Client: A tyrosine on one strand of the target, a DUF5318 domain-containing protein from Streptomyces, meets several side chains from the first helix of my 65-residue minibinder. I want to understand the interface around it.

The target sequence is: MSTAHDPVSYEESSSQEYSQRAADRFELVRHARRYLVASGPCPRCNAHLDIPVVTEAVRRLGNGALASGATEVPMYCVCEGEHQGRPDGEEGCGAYWLLVLPADVT

The starting binder is: QQQLEEFFQEQKRRAIKYMRRLRRLRERNGPPEFASYADRYTDEDLREIFEEIFEEYLEEQRRQQ

Computed backbone of the complex, before any changes:
Amino acid sequence: MSTAHDPVSYEESSSQEYSQRAADRFELVRHARRYLVASGPCPRCNAHLDIPVVTEAVRRLGNGALASGATEVPMYCVCEGEHQGRPDGEEGCGAYWLLVLPADVT
Amino acid sequence: QQQLEEFFQEQKRRAIKYMRRLRRLRERNGPPEFASYADRYTDEDLREIFEEIFEEYLEEQRRQQ
């Protein structure tokens, strides 16, 4: 499989630019009521990512027996490409960010 | 049906692995939003959730037949 990516050094870092790029480029595919996959390029190294997202139970009728939690999902790069300096057992390039979910997926 | 089951078992493994990595990131960097999400589900919670997800998917498939 292709592991096309930018071979930057591993560096744990975050930025509003990463969050904005992910919001512009990631696509959400729902597989079940509580399960979707966010897919798109890492905002730092550009590797293609497929990130699992588990949500709270959906309350489409809008009444408060269960509190629906955050609409922001923390993410980090999980690419398999090489990045100099990556610790054993870690993945990706080190980038992390928040993906804001649209209200209609929560 | 064996391929569908293998798909959901793989998604479960990926979700557990992903949450463990979020918890490690929280320990090193401490971003507050990661703490809220990373602690929401234990590994056992995720296993139970994915069993429910698989059953829901099978029910939805029956509805589409």
């Amino acid at each position: 499989m292709s592991t096309a990516h930018d071979p930057v050094s591993y560096e744990e870092s975050s930025s509003q630019e990463y969050s904005q790029r992910a919001a512009d480029r990631f696509e959400l595919v729902r597989h079940a009521r509580r399960y979707l996959v966010a897919s798109g390029p890492c905002p730092r190294c550009n590797a293609h990512l497929d990130i699992p997202v588990v949500t709270e139970a959906v309350r489409r009728l809008g009444n408060g027996a269960l509190a629906s939690g955050a609409t922001e999902v923390p993410m980090y790069c999980v690419c398999e490409g090489e990045h100099q300096g990556r610790p054993d057992g870690e993945e990706g390039c080190g980038a992390y960010w928040l993906l804001v979910l649209p209200a209609d997926v929560t | 049906q064996q391929q569908l089951e293998e798909f959901f078992q793989e998604q479960k493994r990926r979700a557990i692995k992903y949450m463990r990595r979020l918890r490690r990131l929280r320990e090193r960097n401490g971003p507050p939003e990661f703490a809220s999400y990373a602690d929401r589900y234990t590994d056992e919670d995720l296993r139970e959730i994915f069993e429910e997800i698989f059953e829901e998917y099978l029910e939805e498939q029956r509805r589409q037949q």

Consultant: That is target Tyr76, part of a largely nonpolar surface bordered by charged residues. Every structure and outcome here is computed, with nothing measured. Each trial is compared with the best design so far, which we can call the reference.

Client: The first trial gives the binder lysine in place of Arg24 and histidine in place of Tyr41. What happens?

Consultant: Arg24, in the first helix, forms a salt bridge with target Glu90, while Tyr41, in a loop, rests on target Val54. The pair is predicted to be harmless, and the reference stays. Lysine preserves the charge and the bridge, whereas histidine only grazes target Val54 and Glu56.

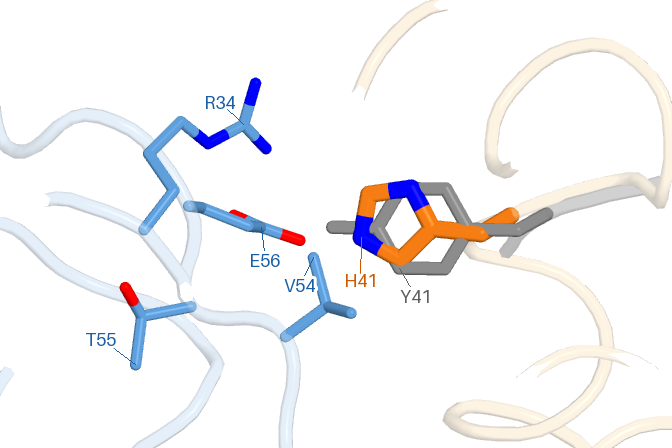
Histidine in place of Tyr41 is shown near target Val54 and Glu56, with the old side chain gray, the new one orange and target residues blue. In every panel, a dashed line is a polar contact in that particular model; the discussion ignores those that don't recur across predictions.

Client: What about glutamate in place of Gln11?

Consultant: This first-helix glutamine lies against target Tyr35 and hydrogen bonds to it. The trial scores level with the reference and is not kept. Glutamate makes both contacts, probably because it has a similar shape and can also accept a hydrogen bond.

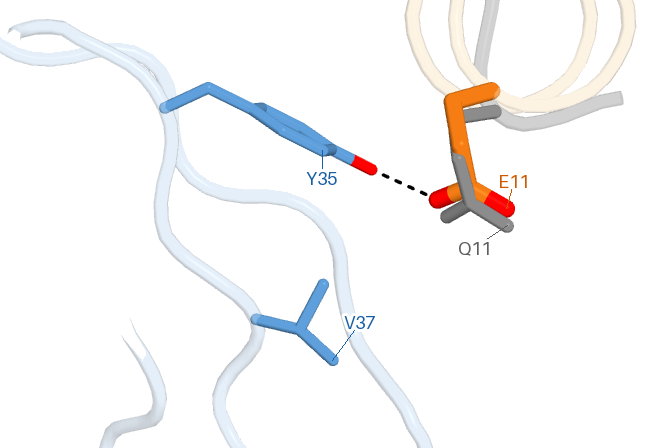
Glutamate in place of Gln11 is shown with target Tyr35 and Val37.

Client: And valine in place of Ala15, with alanine in place of Arg40?

Consultant: Ala15, in the first helix, touches target Pro52, and the loop residue Arg40 pairs with target Glu56. This design scores above the reference and replaces it. Valine reaches both Pro52 and Val54 on the target. Ala40 gives up the salt bridge, but its backbone hydrogen bonds to target Arg60, and binder Tyr37 gains contact with target Leu61. Fuller nonpolar packing may explain the gain, though neither replacement can be credited alone.

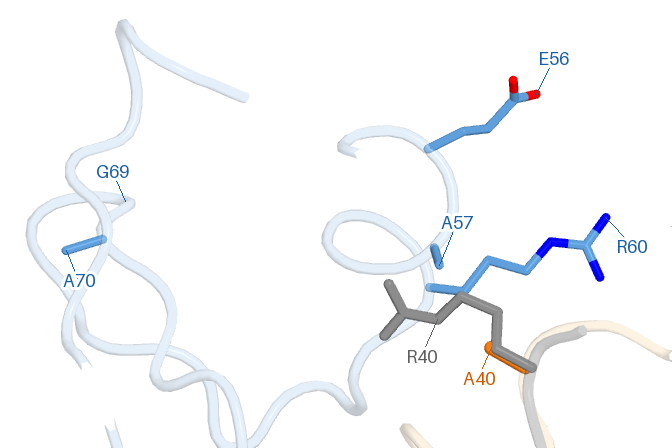
Alanine in place of Arg40 is shown with target Glu56, Ala57 and Arg60.

Client: How does phenylalanine in place of Tyr41 fare alongside glutamine in place of Asp45?

Consultant: Tyr41 now lies against target Glu56, Ala57 and Arg60, hydrogen bonding to the arginine. Asp45, in the third helix, has no lasting target contact. The pair is predicted to be helpful, and both replacements carry forward. Phenylalanine keeps the packing without the hydrogen bond, suggesting that the ring is what matters. Gln45 also finds no steady partner, but removing a negative charge could contribute.

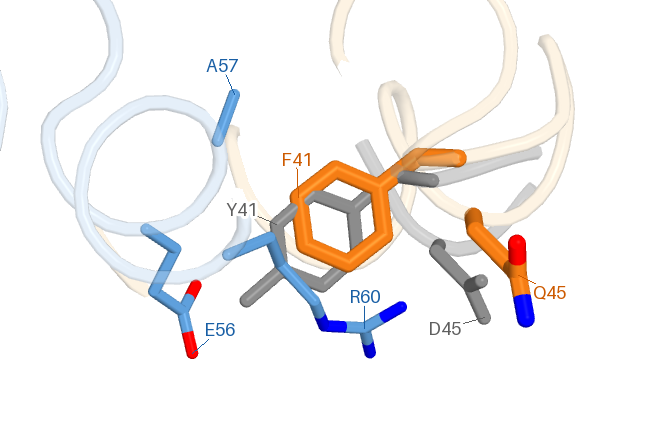
Phenylalanine in place of Tyr41 and glutamine in place of Asp45 are shown with target Glu56, Ala57 and Arg60.

Client: What comes of leucine in place of Phe34 and tyrosine in place of Phe50?

Consultant: Phe34, in the second helix, sits on target Pro74 and Tyr96, and Phe50, in the third, on target Tyr35 and Val54. The result scores below the reference and is dropped. Leucine trades its position's former partners for target Leu98, while tyrosine only brushes target Tyr35, Val53 and Val54. Either losing a broad ring or adding a polar hydroxyl could loosen the fit.

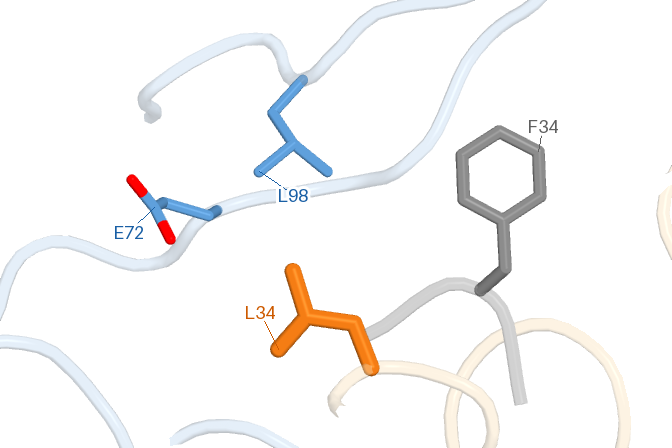
Leucine in place of Phe34 is shown with target Glu72 and Leu98, with the old binder overlaid on the new pose.

Client: Suppose the binder has phenylalanine in place of Tyr18.

Consultant: From the first helix, Tyr18 nestles among target Ile51, Pro52, Tyr76 and Val78, and its hydroxyl bonds to the backbone of Tyr76. The replacement is predicted to be harmless, leaving the reference unchanged. Phenylalanine retains all that packing and a separate hydrogen bond from its own backbone to Tyr76, so the hydroxyl seems dispensable.

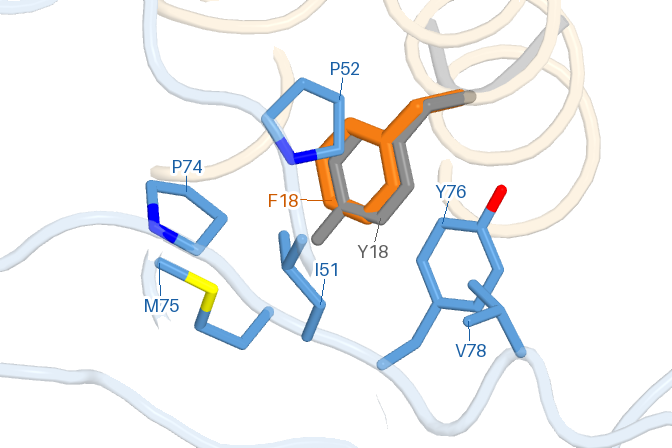
Phenylalanine in place of Tyr18 is shown among target Ile51, Pro52, Tyr76 and Val78.

Client: What about asparagine in place of Gly30 with valine in place of Ile53?

Consultant: Gly30, in a loop, has no steady target partner, while Ile53, in the third helix, leans on target Arg34 and Tyr35. The combination is predicted to be harmful and is set aside. Asparagine adds no lasting contact, and the shorter valine loses Tyr35. That lost packing may be responsible, or the loop may need a backbone shape that glycine adopts easily.

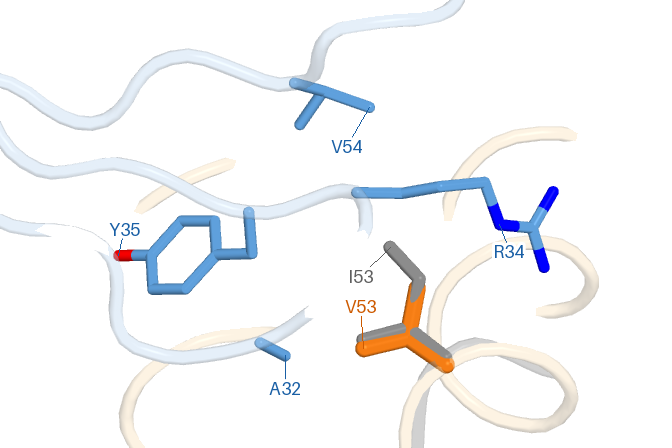
Valine in place of Ile53 is shown with target Ala32, Arg34 and Tyr35.

Client: And tryptophan in place of both Leu25 and Phe41?

Consultant: Leu25, in the first helix, contacts target Glu12, Tyr76 and Tyr96, and Phe41 covers target Glu56, Ala57 and Arg60. This trial scores below the reference, which stands. The larger rings reach no new partners, while binder Arg14 and Arg21 lose hydrogen bonds to the target backbone. Extra bulk at either site may nudge the first helix out of position.

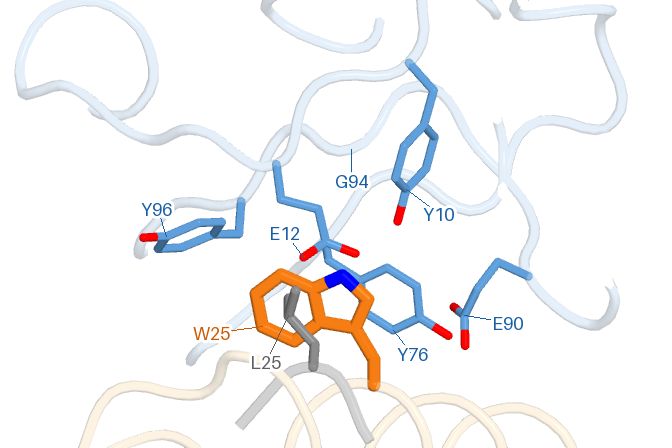
Tryptophan in place of Leu25 is shown with target Glu12, Tyr76 and Tyr96.

Client: How about leucine in place of both Gly30 and Ile53?

Consultant: As before, the glycine lacks a stable contact and the isoleucine meets target Arg34 and Tyr35. The pair is predicted to be harmful and is not kept. Leu30 reaches target Tyr96 and Leu53 adds target Ala32, but binder Tyr18 stops packing against target Tyr76, and the binder's Arg14 and Arg21 each lose a hydrogen bond. New contacts at the edges seem to come at the center's expense.

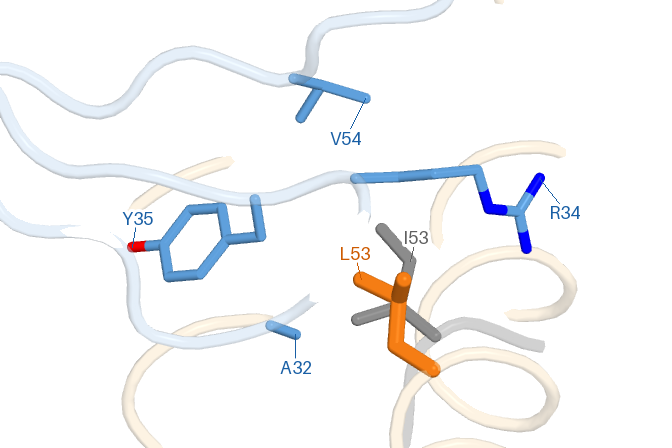
Leucine in place of Ile53 is shown with target Ala32, Arg34 and Tyr35.

Client: What follows from phenylalanine in place of Leu22 and tryptophan in place of the binder's Glu56?

Consultant: Leu22, in the first helix, touches target Tyr76, and the third-helix glutamate forms a salt bridge with target Arg34. The design scores far below the reference and is discarded. Phenylalanine adds target Pro74, and tryptophan lies on target Ala32 and Arg33, but the bridge disappears, as do hydrogen bonds from binder Arg14 and Arg21. Lost charge pairing and crowding are both plausible causes.

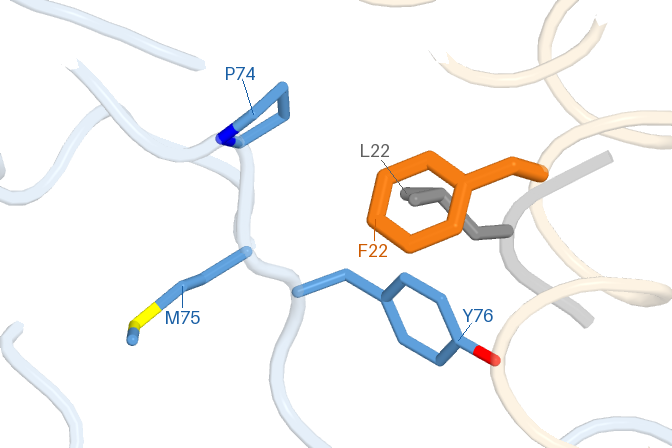
Phenylalanine in place of Leu22 is shown with target Pro74, Met75 and Tyr76.

Client: What if glutamate in place of Gln11 and phenylalanine in place of Tyr18 come together?

Consultant: Gln11 bonds to target Tyr35, and Tyr18 occupies the patch beside target Pro52 and Tyr76. Together the replacements score about even with the reference, so neither is adopted. Glutamate holds the bond and phenylalanine the packing, which fits their behavior separately.

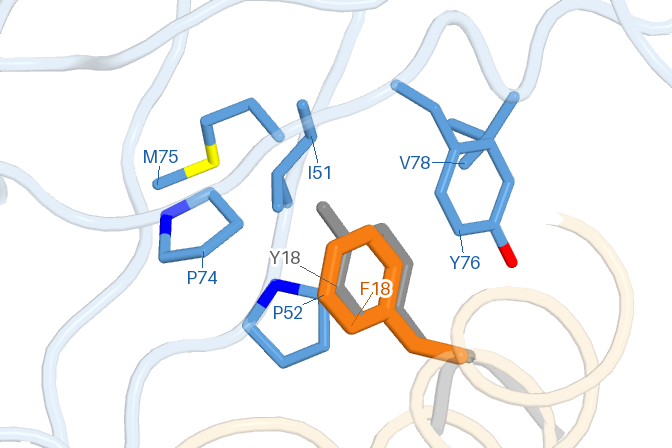
Phenylalanine in place of Tyr18 is shown beside target Ile51, Pro52, Tyr76 and Val78.

Client: And arginine in place of Phe7, with alanine in place of Tyr18?

Consultant: Phe7, early in the first helix, rests on target His31, while Tyr18 spans target Ile51, Pro52, Tyr76 and Val78. This is predicted to be very harmful, and the reference stays. Arginine finds no steady partner, and alanine touches only Tyr76. Emptying that nonpolar patch is probably costly, although losing the Phe7 ring may share the blame.

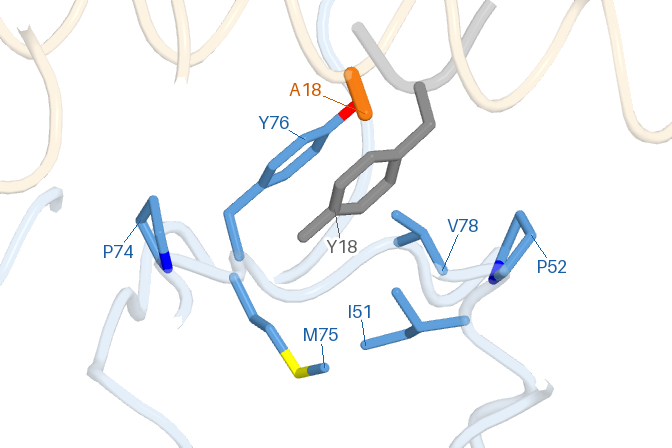
Alanine in place of Tyr18 is shown with target Ile51, Pro52, Tyr76 and Val78.

Client: What does histidine in place of Asn29 do?

Consultant: Asn29 ends the first helix, hydrogen bonding to target Glu12 and touching target Tyr96. The replacement is predicted to be harmless but is not carried forward. Histidine keeps both contacts and also presses against Glu12. Any benefit may be offset as binder Lys17 and Arg21 lose polar contacts with the target loop from Gly89 to Glu91.

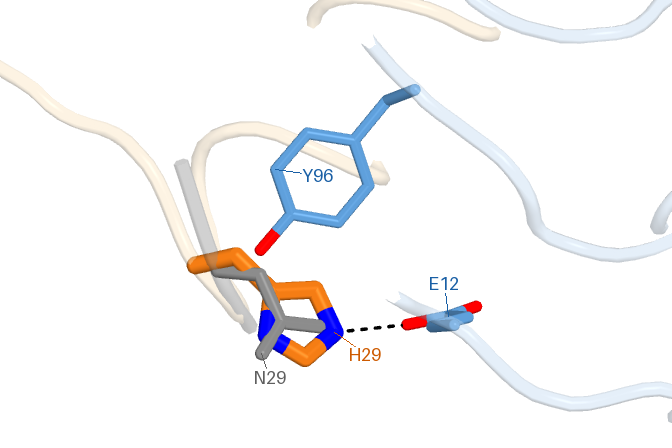
Histidine in place of Asn29 is shown with target Glu12 and Tyr96.

Client: What about leucine in place of Pro31?

Consultant: Pro31, in the loop after the first helix, only skims target Tyr96 in the reference. The new design scores far above it and takes over. Leucine settles against Tyr96, and binder Phe34 gains target Leu98. An unfavorable approach between binder Glu33 and target Glu72 also disappears. This single replacement earns the credit, probably because leucine covers the aromatic ring better, and perhaps because removing proline lets the loop adjust.

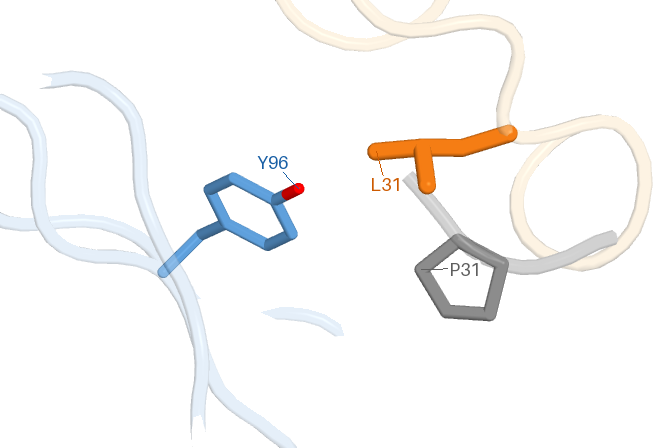
Leucine in place of Pro31 is shown with target Tyr96.

Client: On this reference, how does phenylalanine in place of Tyr18 fare?

Consultant: Tyr18 still contacts target Ile51, Pro52, Tyr76 and Val78. The trial scores about the same as the reference, so tyrosine stays. Phenylalanine keeps those neighbors, though binder Val15 loses touch with target Tyr35. Again the ring appears to do the work.

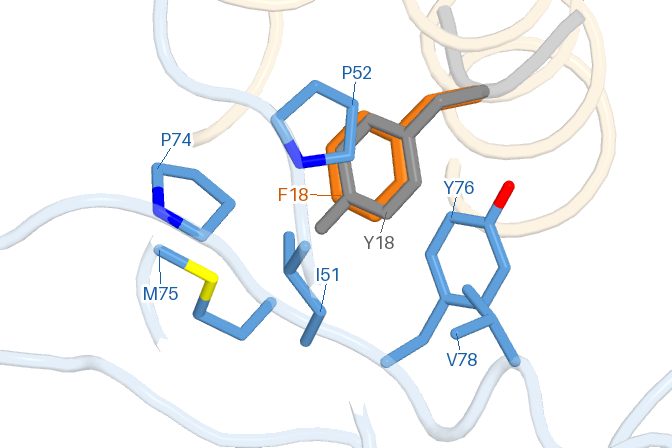
Phenylalanine in place of Tyr18 is shown near target Ile51, Pro52, Tyr76 and Val78.

Client: And methionine in place of Lys17, with asparagine in place of Phe34?

Consultant: Lys17, in the first helix, forms a salt bridge with target Glu91, and Phe34 now covers target Pro74, Tyr96 and Leu98. The pair is predicted to be strongly harmful and is rejected. Methionine loses the bridge and merely grazes target Tyr76, while the small, polar asparagine retains only Pro74. Either loss could account for the drop.

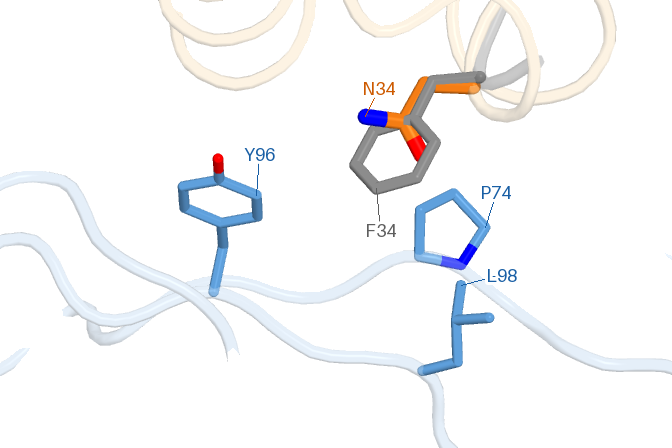
Asparagine in place of Phe34 is shown with target Pro74, Tyr96 and Leu98.

Client: Which design is best overall?

Consultant: It is the binder carrying Val15, Leu31, Ala40, Phe41 and Gln45. It scores far above the start, and its interface is predicted with confidence.

Its sequence is: QQQLEEFFQEQKRRVIKYMRRLRRLRERNGLPEFASYADAFTDEQLREIFEEIFEEYLEEQRRQQ

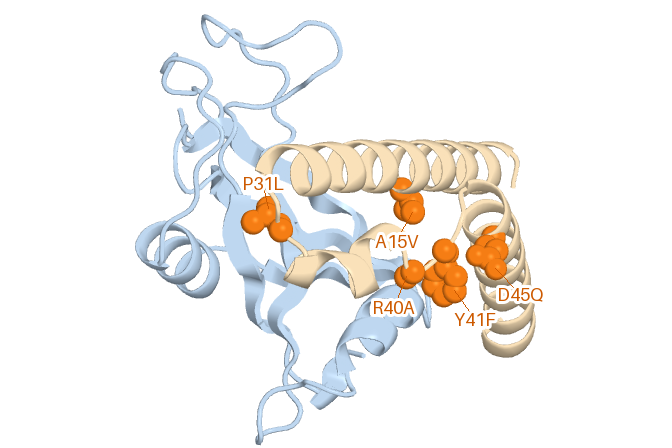
The whole final complex is shown with the target pale blue, the binder pale orange and side chains that differ from the start as orange spheres.

Client: So what does this target want from a binder?

Consultant: The predictions favor nonpolar cover for the target's strands. The clearest case is leucine at binder position 31, against target Tyr96. Position 18 takes tyrosine or phenylalanine equally well beside target Pro52 and Tyr76. With less certainty, since the replacements come in pairs, they favor binder Phe34 over target Pro74, Tyr96 and Leu98, binder Val15, Phe50 and Ile53 around target Tyr35, and binder Ala40 and Phe41 against the target helix bearing Arg60.

Around that core, the modelled interface pairs opposite charges. Binder Lys17, Arg24 and Arg28 face target glutamates, while third-helix glutamates face target Arg33 and Arg34. Similar polar side chains are tolerated at binder positions 11, 24 and 29. The predictions disfavor designs that strip the rings from positions 7, 18 or 34, enlarge positions 22, 25 or 41, change Gly30 and Ile53 together, or remove the charge at 17 or 56, although each warning rests on paired replacements.